Engineer: The target is NF-kappa-B inhibitor-like protein 1 from Lates, possibly just one domain of it. Its site spans helices and loops, with leucines set among charged residues. The binder is a nanobody.

Target sequence: AIKKRKTSLMVSNKQKRVWKYVEEGSLLKLKSYLRKHRDLDVNFSQGKRQRSPLHLACCLGDDAVLRLLLKHGTDVLQRDHKGDTALHTAANRALKHGKTGEEDREISWC

Starting nanobody: QVQLVESGGGLVQAGGSLRLSCAASGSISDAIIMGWYRQAPGKQRELVAAIALGTTKSYADSVKGRFTLSRDNAKNTVYLQMNSLKPEDTAVYYCNVLEGRAYWGQGTQVTVSS

Predicted structure:
């Protein structure tokens, strides 16, 4: 019954902390936190879009955070609710580059 | 700024092989993610293979064991060796590099006849 999902009931408090640091772009805090929690699973998904921290970093275009997550061992093939990988998200962000200025909702859209 | 030029596509019989090349105008040694997408007629584009941080290779399930991604930093080139090709592999193949922003090539057509 429960074993059909890895993140069964909810995202852990430690995982929520990682998400917050990625969302904020808090590189040094994220780096220190991941070093302290080497075995923390950062491939969790959350929200309506079922996005991972890697998806969020790609959508935000934060190269430094991207590199840090990849060094921690993130799964680049992980898919969101539409089946898109994080690289798809980065590509879609580039395609939207020419739209009328980015809005605050564009960042929350990630 | 990086410009990407794909080559190596063509027509091949099922079971055959092709090697795609993606030549970059600048260094790709610091690229965050490099990879290949493909888009078949009437389908959405899909990620085929990617290298993260120059070392970690990932492949779509549909191509595992048949396709091999590699790179030559001295030539600023990424390769996709495609073996045991199937008609389902018919698509336009696009090279992609993420470094600061996403860079795309123009695409190269691969057609696999049965």
């Amino acid at each position: 019954a429960i074993k059909k999902r890895k993140t069964s009931l909810m995202v852990s408090n430690k995982q929520k902390r990682v998400w917050k640091y990625v969302e904020e772009g808090s590189l040094l805090k994220l780096k220190s936190y991941l070093r302290k929690h080497r075995d923390l699973d950062v491939n969790f998904s959350q929200g309506k879009r079922q996005r991972s921290p890697l998806h969020l970093a790609c959508c935000l275009g934060d190269d430094a955070v991207l590199r840090l997550l990849l060094k921690h061992g993130t799964d680049v093939l992980q898919r969101d609710h539409k089946g898109d990988t994080a690289l798809h998200t980065a590509a879609n962000r580039a395609l939207k580059h020419g739209k009328t200025g980015e809005e605050d909702r564009e960042i929350s859209w990630c | 700024q990086v410009q990407l030029v794909e080559s190596g596509g063509g027509l091949v019989q099922a079971g055959g092989s092709l090697r795609l090349s993606c030549a970059a105008s600048g260094s790709i040694s610091d690229a965050i993610i490099m990879g290949w997408y493909r888009q078949a007629p009437g389908k959405q584009r899909e990620l085929v293979a990617a290298i993260a941080l120059g070392t970690t290779k990932s492949y779509a399930d549909s191509v595992k064991g048949r396709f091999t991604l590699s790179r030559d930093n001295a030539k600023n080139t990424v390769y996709l060796q495609m073996n045991s090709l199937k008609p389902e592999d018919t698509a336009v193949y696009y090279c992609n590099v993420l470094e600061g922003r996403a860079y795309w090539g123009q695409g190269t057509q691969v057609t696999v006849s049965s």

Analyst: The structures and binding effects discussed here may be plausible, but all are computed, not measured. Numbering runs sequentially along each chain, without an antibody scheme, and residues are the nanobody's unless assigned to the target.

At the start, I32 and I33 in CDR1, L53 in CDR2 and L98 in CDR3 cover target L66, L70 and L87. Framework residues Y37, L47 and W104 extend the interface. Each step makes two swaps in the template, meaning the best design so far.

Engineer: Step one is Y59K with G100L. Y59 grazes target L77, and the G100 backbone hydrogen-bonds to target D63. Better, worse or a tie?

Analyst: Worse, by prediction. The variant has no reliable modelled placement, so its contacts are unknown. Leucine may restrict a backbone shape that glycine allows, but either swap could be responsible.

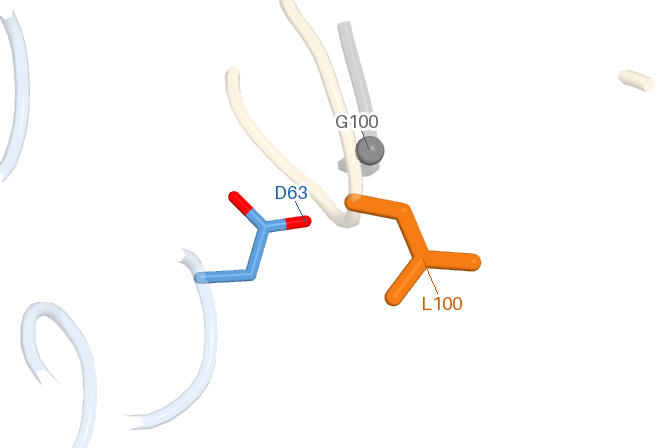
G100L beside target D63, with the old side chain gray, the new one orange and target residues blue. The close-ups each come from a single predicted structure, whose polar contacts are dashed; the text counts only contacts that most of the models share.

Engineer: S58E changes a CDR2 serine resting on target L77, and G100S replaces the glycine bonded to target D63. Would they be expected to raise or lower binding?

Analyst: Lower it, most likely. Again no dependable pose emerges. Both variants so far replace G100, which suggests that glycine matters without proving it.

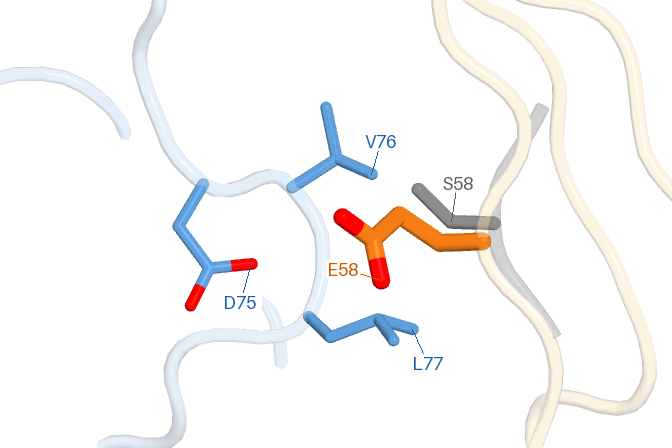
S58E, laid onto the earlier design's pose, near target D75, V76 and L77.

Engineer: Next come D30H and L98G. The D30 backbone bonds to target R67, while L98 lies against target L66, L87 and A90. True or false: this outperforms the template.

Analyst: False, it is predicted to underperform. H30 keeps the backbone bond, but G98 only brushes target L87, and G100 loses its bond to target D63. Removing the leucine probably leaves a hydrophobic patch uncovered.

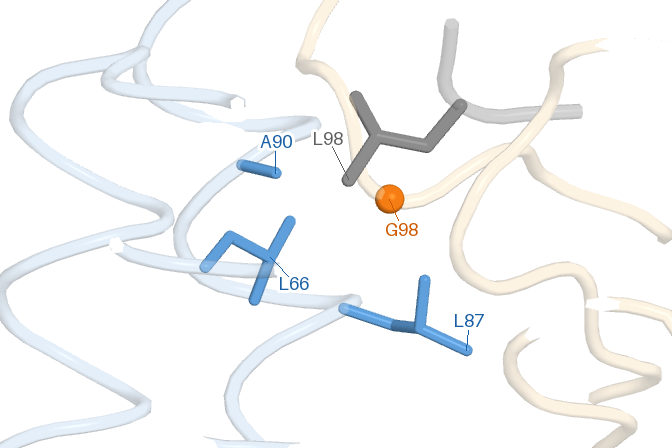
L98G with target L66, L87 and A90.

Engineer: How would you tag A52T with R101N? A52 in CDR2 touches target L70, and R101 in CDR3 has no lasting contact.

Analyst: Better, as computed, so this becomes the template. T52 reaches target V76 as well as L70. In the framework, Q44 gains a hydrogen bond to the target K82 backbone, and E46 a salt bridge to target R79. Threonine's extra bulk may fill a small gap, though R101N could contribute indirectly.

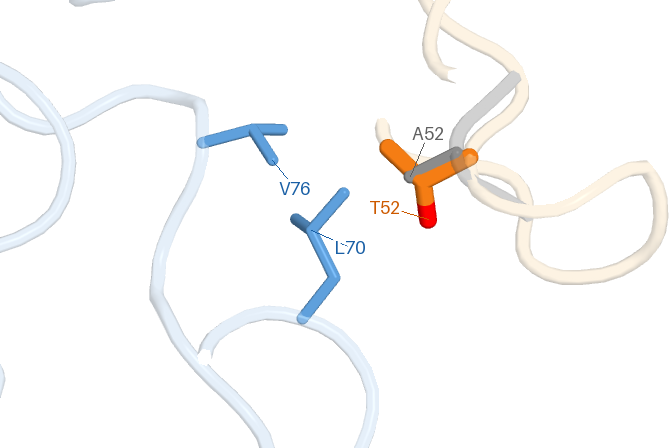
A52T with target L70 and V76.

Engineer: L53 lies along target R67, L70 and K71, and A102 in CDR3 meets target A90 and A91. Should L53F with A102S raise or lower predicted binding?

Analyst: Lower it, most likely. F53 only skims target R67, and S102 target A91. Framework contacts also go, from R45 to target H88 and from L47 to target V76. This combination seems to loosen the packing.

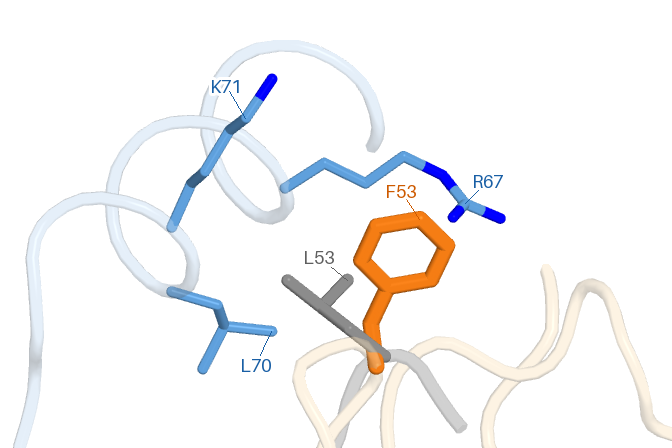
L53F with target R67, L70 and K71.

Engineer: Now L53F, at that same helix contact, comes with T56K, at a CDR2 position without a steady partner. True or false: this beats the template.

Analyst: False, it is predicted to fall far short. F53 keeps leucine's contacts and K56 grazes target T74. R45 trades packing on target H88 for a backbone hydrogen bond, while Q44 and E46 lose their links to target K82 and R79. Those distant losses may matter, since the local contacts explain little.

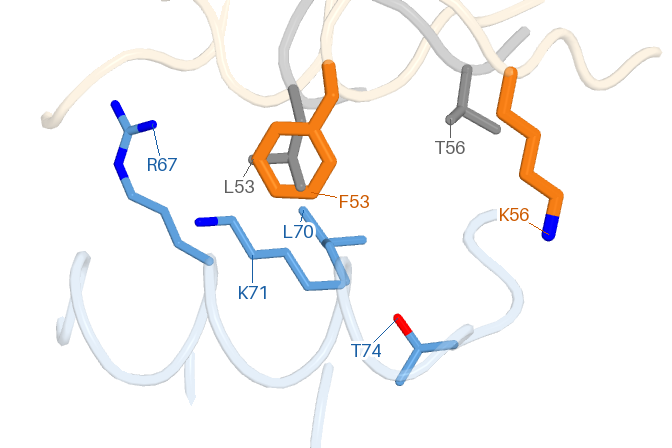
L53F and T56K with target R67, L70, K71 and T74.

Engineer: G100D and A102E put acids where glycine bonds to target D63 and alanine meets target A90 and A91. Better, worse or a tie?

Analyst: Far worse, in the prediction. E102 retains the packing and bonds to the target A91 backbone, but D100 sits close to target D63, and R45 leaves target H88. Repulsion between the neighboring negative charges is a likely cause.

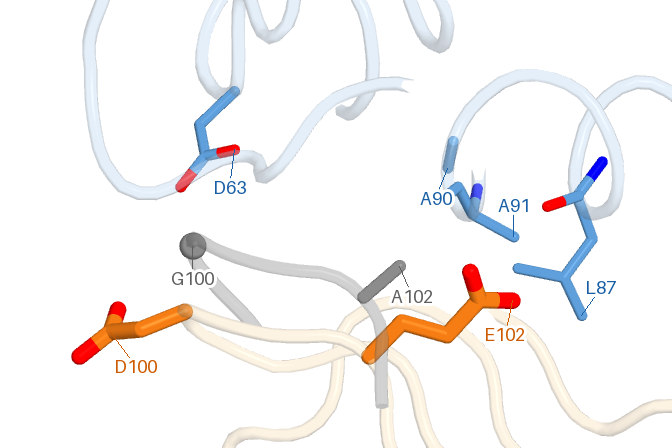
A102E and G100D with target D63, L87, A90 and A91.

Engineer: Take L53F with G54T. L53 contacts target R67, L70 and K71, while G54 touches nothing consistently. Would expected binding rise or fall?

Analyst: Rise, most likely, and both swaps enter the template. F53 holds those contacts and T54 settles against target K71, although R45 and L47 lose their packing on target H88 and V76, respectively. Since L53F also appears in two losing variants, T54 may supply the gain or help the ring fit.

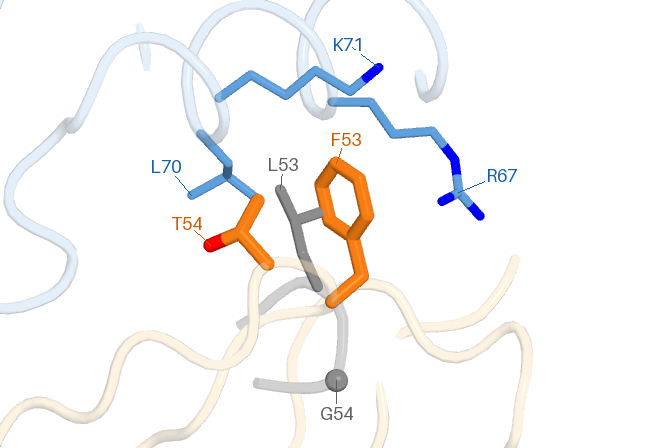
L53F and G54T with target R67, L70 and K71.

Engineer: M34I in CDR1 and T56K both replace residues lacking steady target contacts. True or false: the variant outperforms the template.

Analyst: True, as modelled, and both are carried forward. I34 makes no steady contact, and K56 merely brushes target G73 and T74, so the contacts don't explain the gain. T56K was also part of a large predicted loss, so its effect may depend on the surrounding sequence.

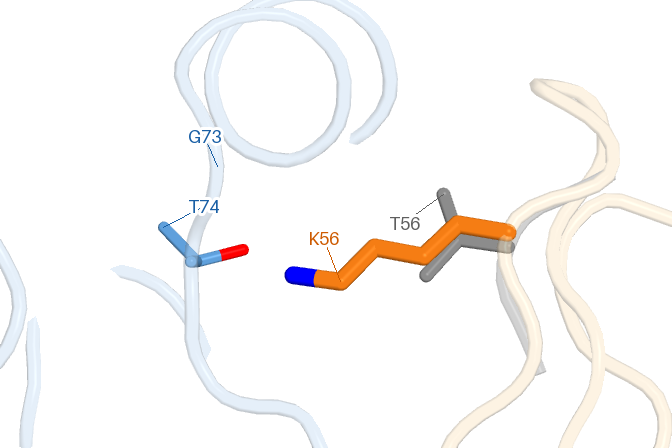
T56K near target G73 and T74.

Engineer: What tag goes on N96K with L98H? Both CDR3 residues touch target L87, and L98 also covers target L66 and A90.

Analyst: Worse is the prediction. K96 still touches target L87 and bonds to the target backbone at L87 and H88, while H98 bonds to target D63. But leucine's packing is gone, and A102 loses target A91. New hydrogen bonds must compete with water, and may not repay the lost hydrophobic contact.

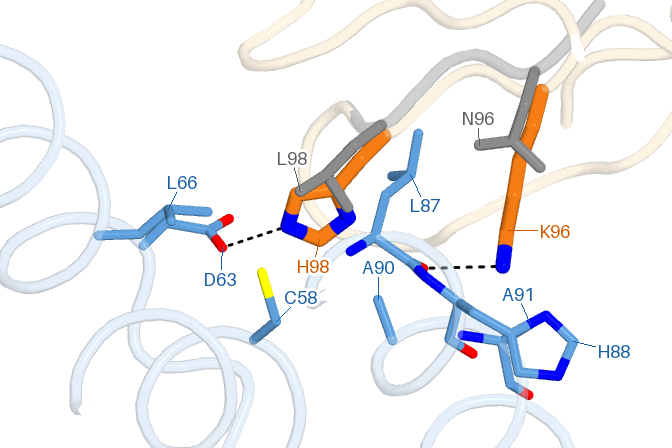
L98H and N96K with target D63, L66, L87, H88 and A90.

Engineer: I32 sits against target D63, L66 and R67, and S58 against target L77. Would I32V with S58V raise or lower computed binding?

Analyst: Lower it, most likely. V32 keeps the same partners and V58 adds target V76, yet Q44 loses its bond to target K82 and T54 comes off target K71. The pair may shift how the nanobody sits.

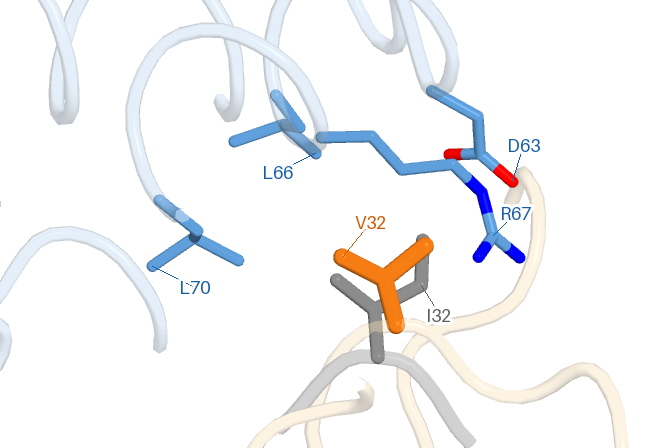
I32V with target D63, L66, R67 and L70.

Engineer: Consider I33N and S58A. I33 bridges target L70 and L87, and S58 meets target L77. True or false: this improves on the template.

Analyst: False, it is expected to do far worse. A58 keeps its contact, but N33 holds only target L87. Y37 loses its hydrogen bond to target T85 and its packing on L87, and the Q44 bond goes too. A polar amide probably suits the space between two leucines poorly.

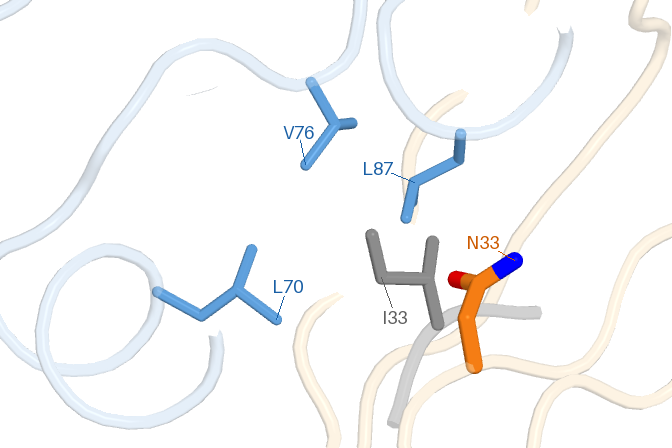
I33N with target L70, V76 and L87.

Engineer: S29A changes a CDR1 residue with no stable contact, and A102S the alanine on target A90 and A91. Better, worse or a tie?

Analyst: A predicted tie, so the template stays. A29 gains no contact, and S102 keeps only target A91. Serine is apparently small enough to be tolerated here.

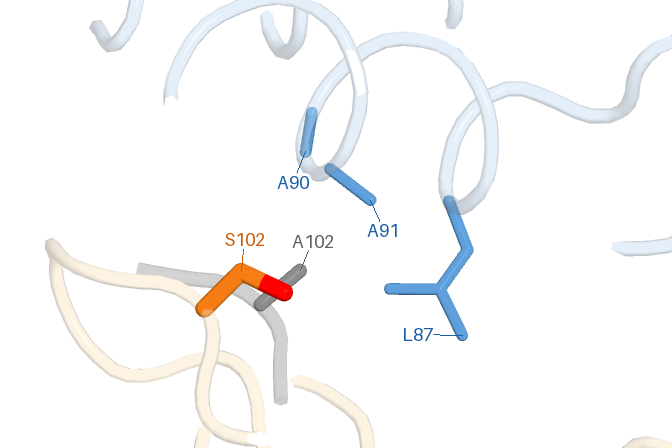
A102S with target L87, A90 and A91.

Engineer: T54 leans on target K71, and S58 on target L77. Which way should T54S with S58T move binding?

Analyst: Down, according to the prediction. T58 adds target V76, but S54 has no steady contact. Threonine's methyl group at 54 may be what engages the lysine's hydrocarbon stem, though added bulk at 58 could also cost something.

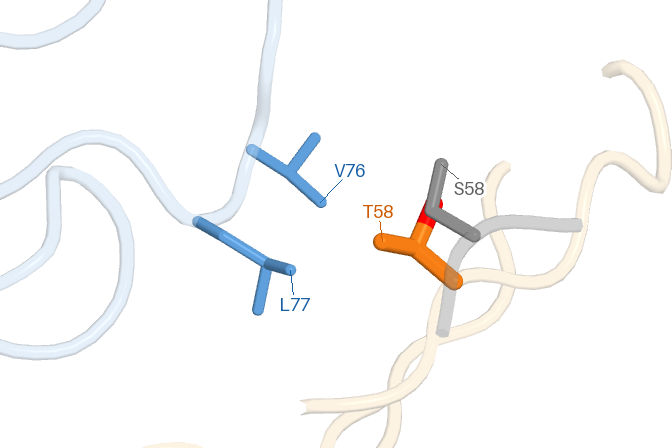
S58T with target V76 and L77.

Engineer: S58L and A102Y enlarge the serine on target L77 and the alanine on target A90 and A91. True or false: they outperform the template.

Analyst: False, with a large computed drop. L58 contacts target V76 and L77, Y102 meets target A90 and A94, and N96 loses target L87. The bigger side chains may prop the surfaces apart.

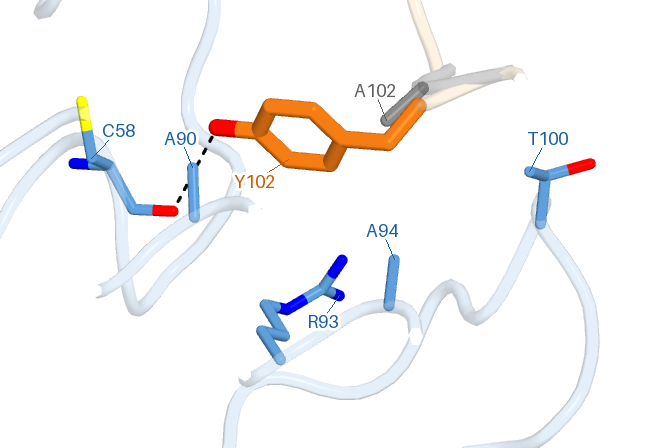
A102Y near target A90, R93 and A94, with the old binder laid onto the new pose.

Engineer: How do you tag I33Y with S58L? The old residues touch target L70 and L87, and target L77, respectively.

Analyst: Far worse, as modelled. L58 again adds target V76, but Y33 loses target L70. The Y37 and Q44 contacts that vanish with I33N vanish here too. That shared pattern suggests isoleucine's shape helps seat the framework, although S58L may share the blame.

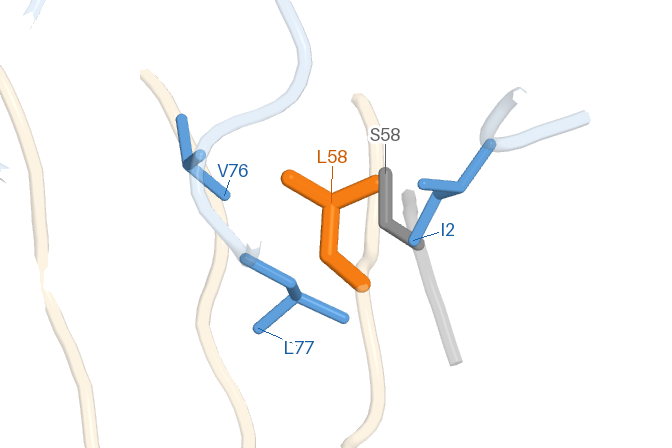
S58L with target I2, V76 and L77.

Engineer: Now S58Y with G100I. S58 rests on target L77, and in this template G100 only grazes target D63 and R93. Is binding expected to rise or fall?

Analyst: Fall, most likely. Y58 bonds to the target T74 backbone and covers target V76 and L77, while I100 just brushes target D63. The added contacts don't explain a loss. Branched isoleucine may constrain CDR3, or tyrosine may be too large.

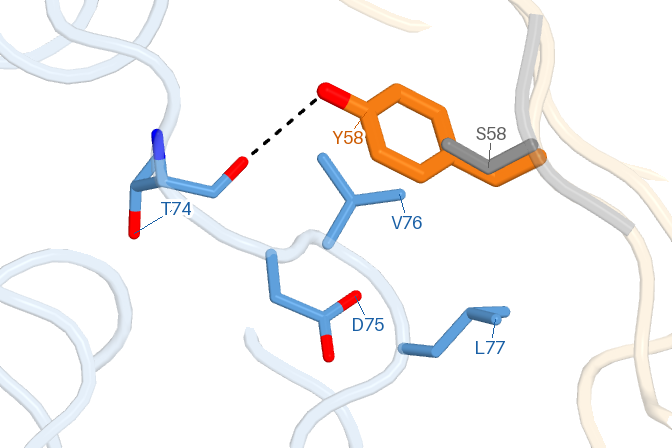
S58Y with target T74, D75, V76 and L77.

Engineer: Y59 lightly touches target L77, and A102 meets target A90 and A91. True or false: Y59F with A102S beats the template.

Analyst: False, the two are predicted to tie, and the template stands. F59 still grazes target L77, and S102 keeps target A91. The tyrosine hydroxyl seems to contribute little.

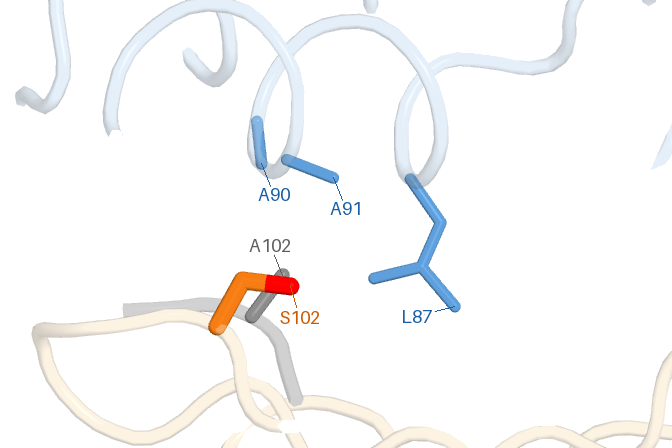
A102S beside target L87, A90 and A91.

Engineer: Which design comes out best overall?

Analyst: The one carrying M34I, A52T, L53F, G54T, T56K and R101N. It is predicted to bind far better than the start, with a confidently modelled interface.

Final sequence: QVQLVESGGGLVQAGGSLRLSCAASGSISDAIIIGWYRQAPGKQRELVAAITFTTKKSYADSVKGRFTLSRDNAKNTVYLQMNSLKPEDTAVYYCNVLEGNAYWGQGTQVTVSS

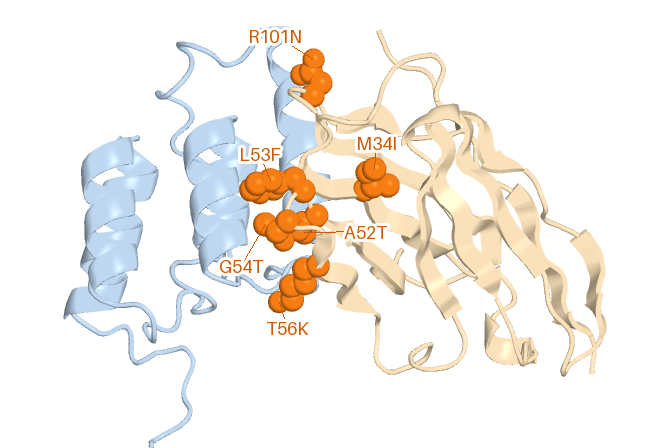
The whole final complex, with the target pale blue, the binder pale orange and side chains that differ from the start as orange spheres.

Engineer: So what does this target want from a binder?

Analyst: The predictions favor hydrophobic cover over target L66, L70 and L87, supplied by aliphatic I32, I33 and L98. In CDR2 they favor T52 on target L70, and F53 together with T54 around target K71. Y37 and N96 also meet target L87, L47 lies on target L77, and W104 on target A91. Hydrogen bonds complete the interface: the D30 backbone to target R67, Y37 to target T85, and Q44 to the target K82 backbone.

They also favor small residues at three positions: serine at 58, glycine at 100, and alanine or serine at 102. Every variant altering 58 or 100 fares worse, even with added contacts. They disfavor an acid beside target D63, asparagine or tyrosine at 33, and glycine or histidine at 98. Because the swaps come in pairs, each single-position preference remains an inference.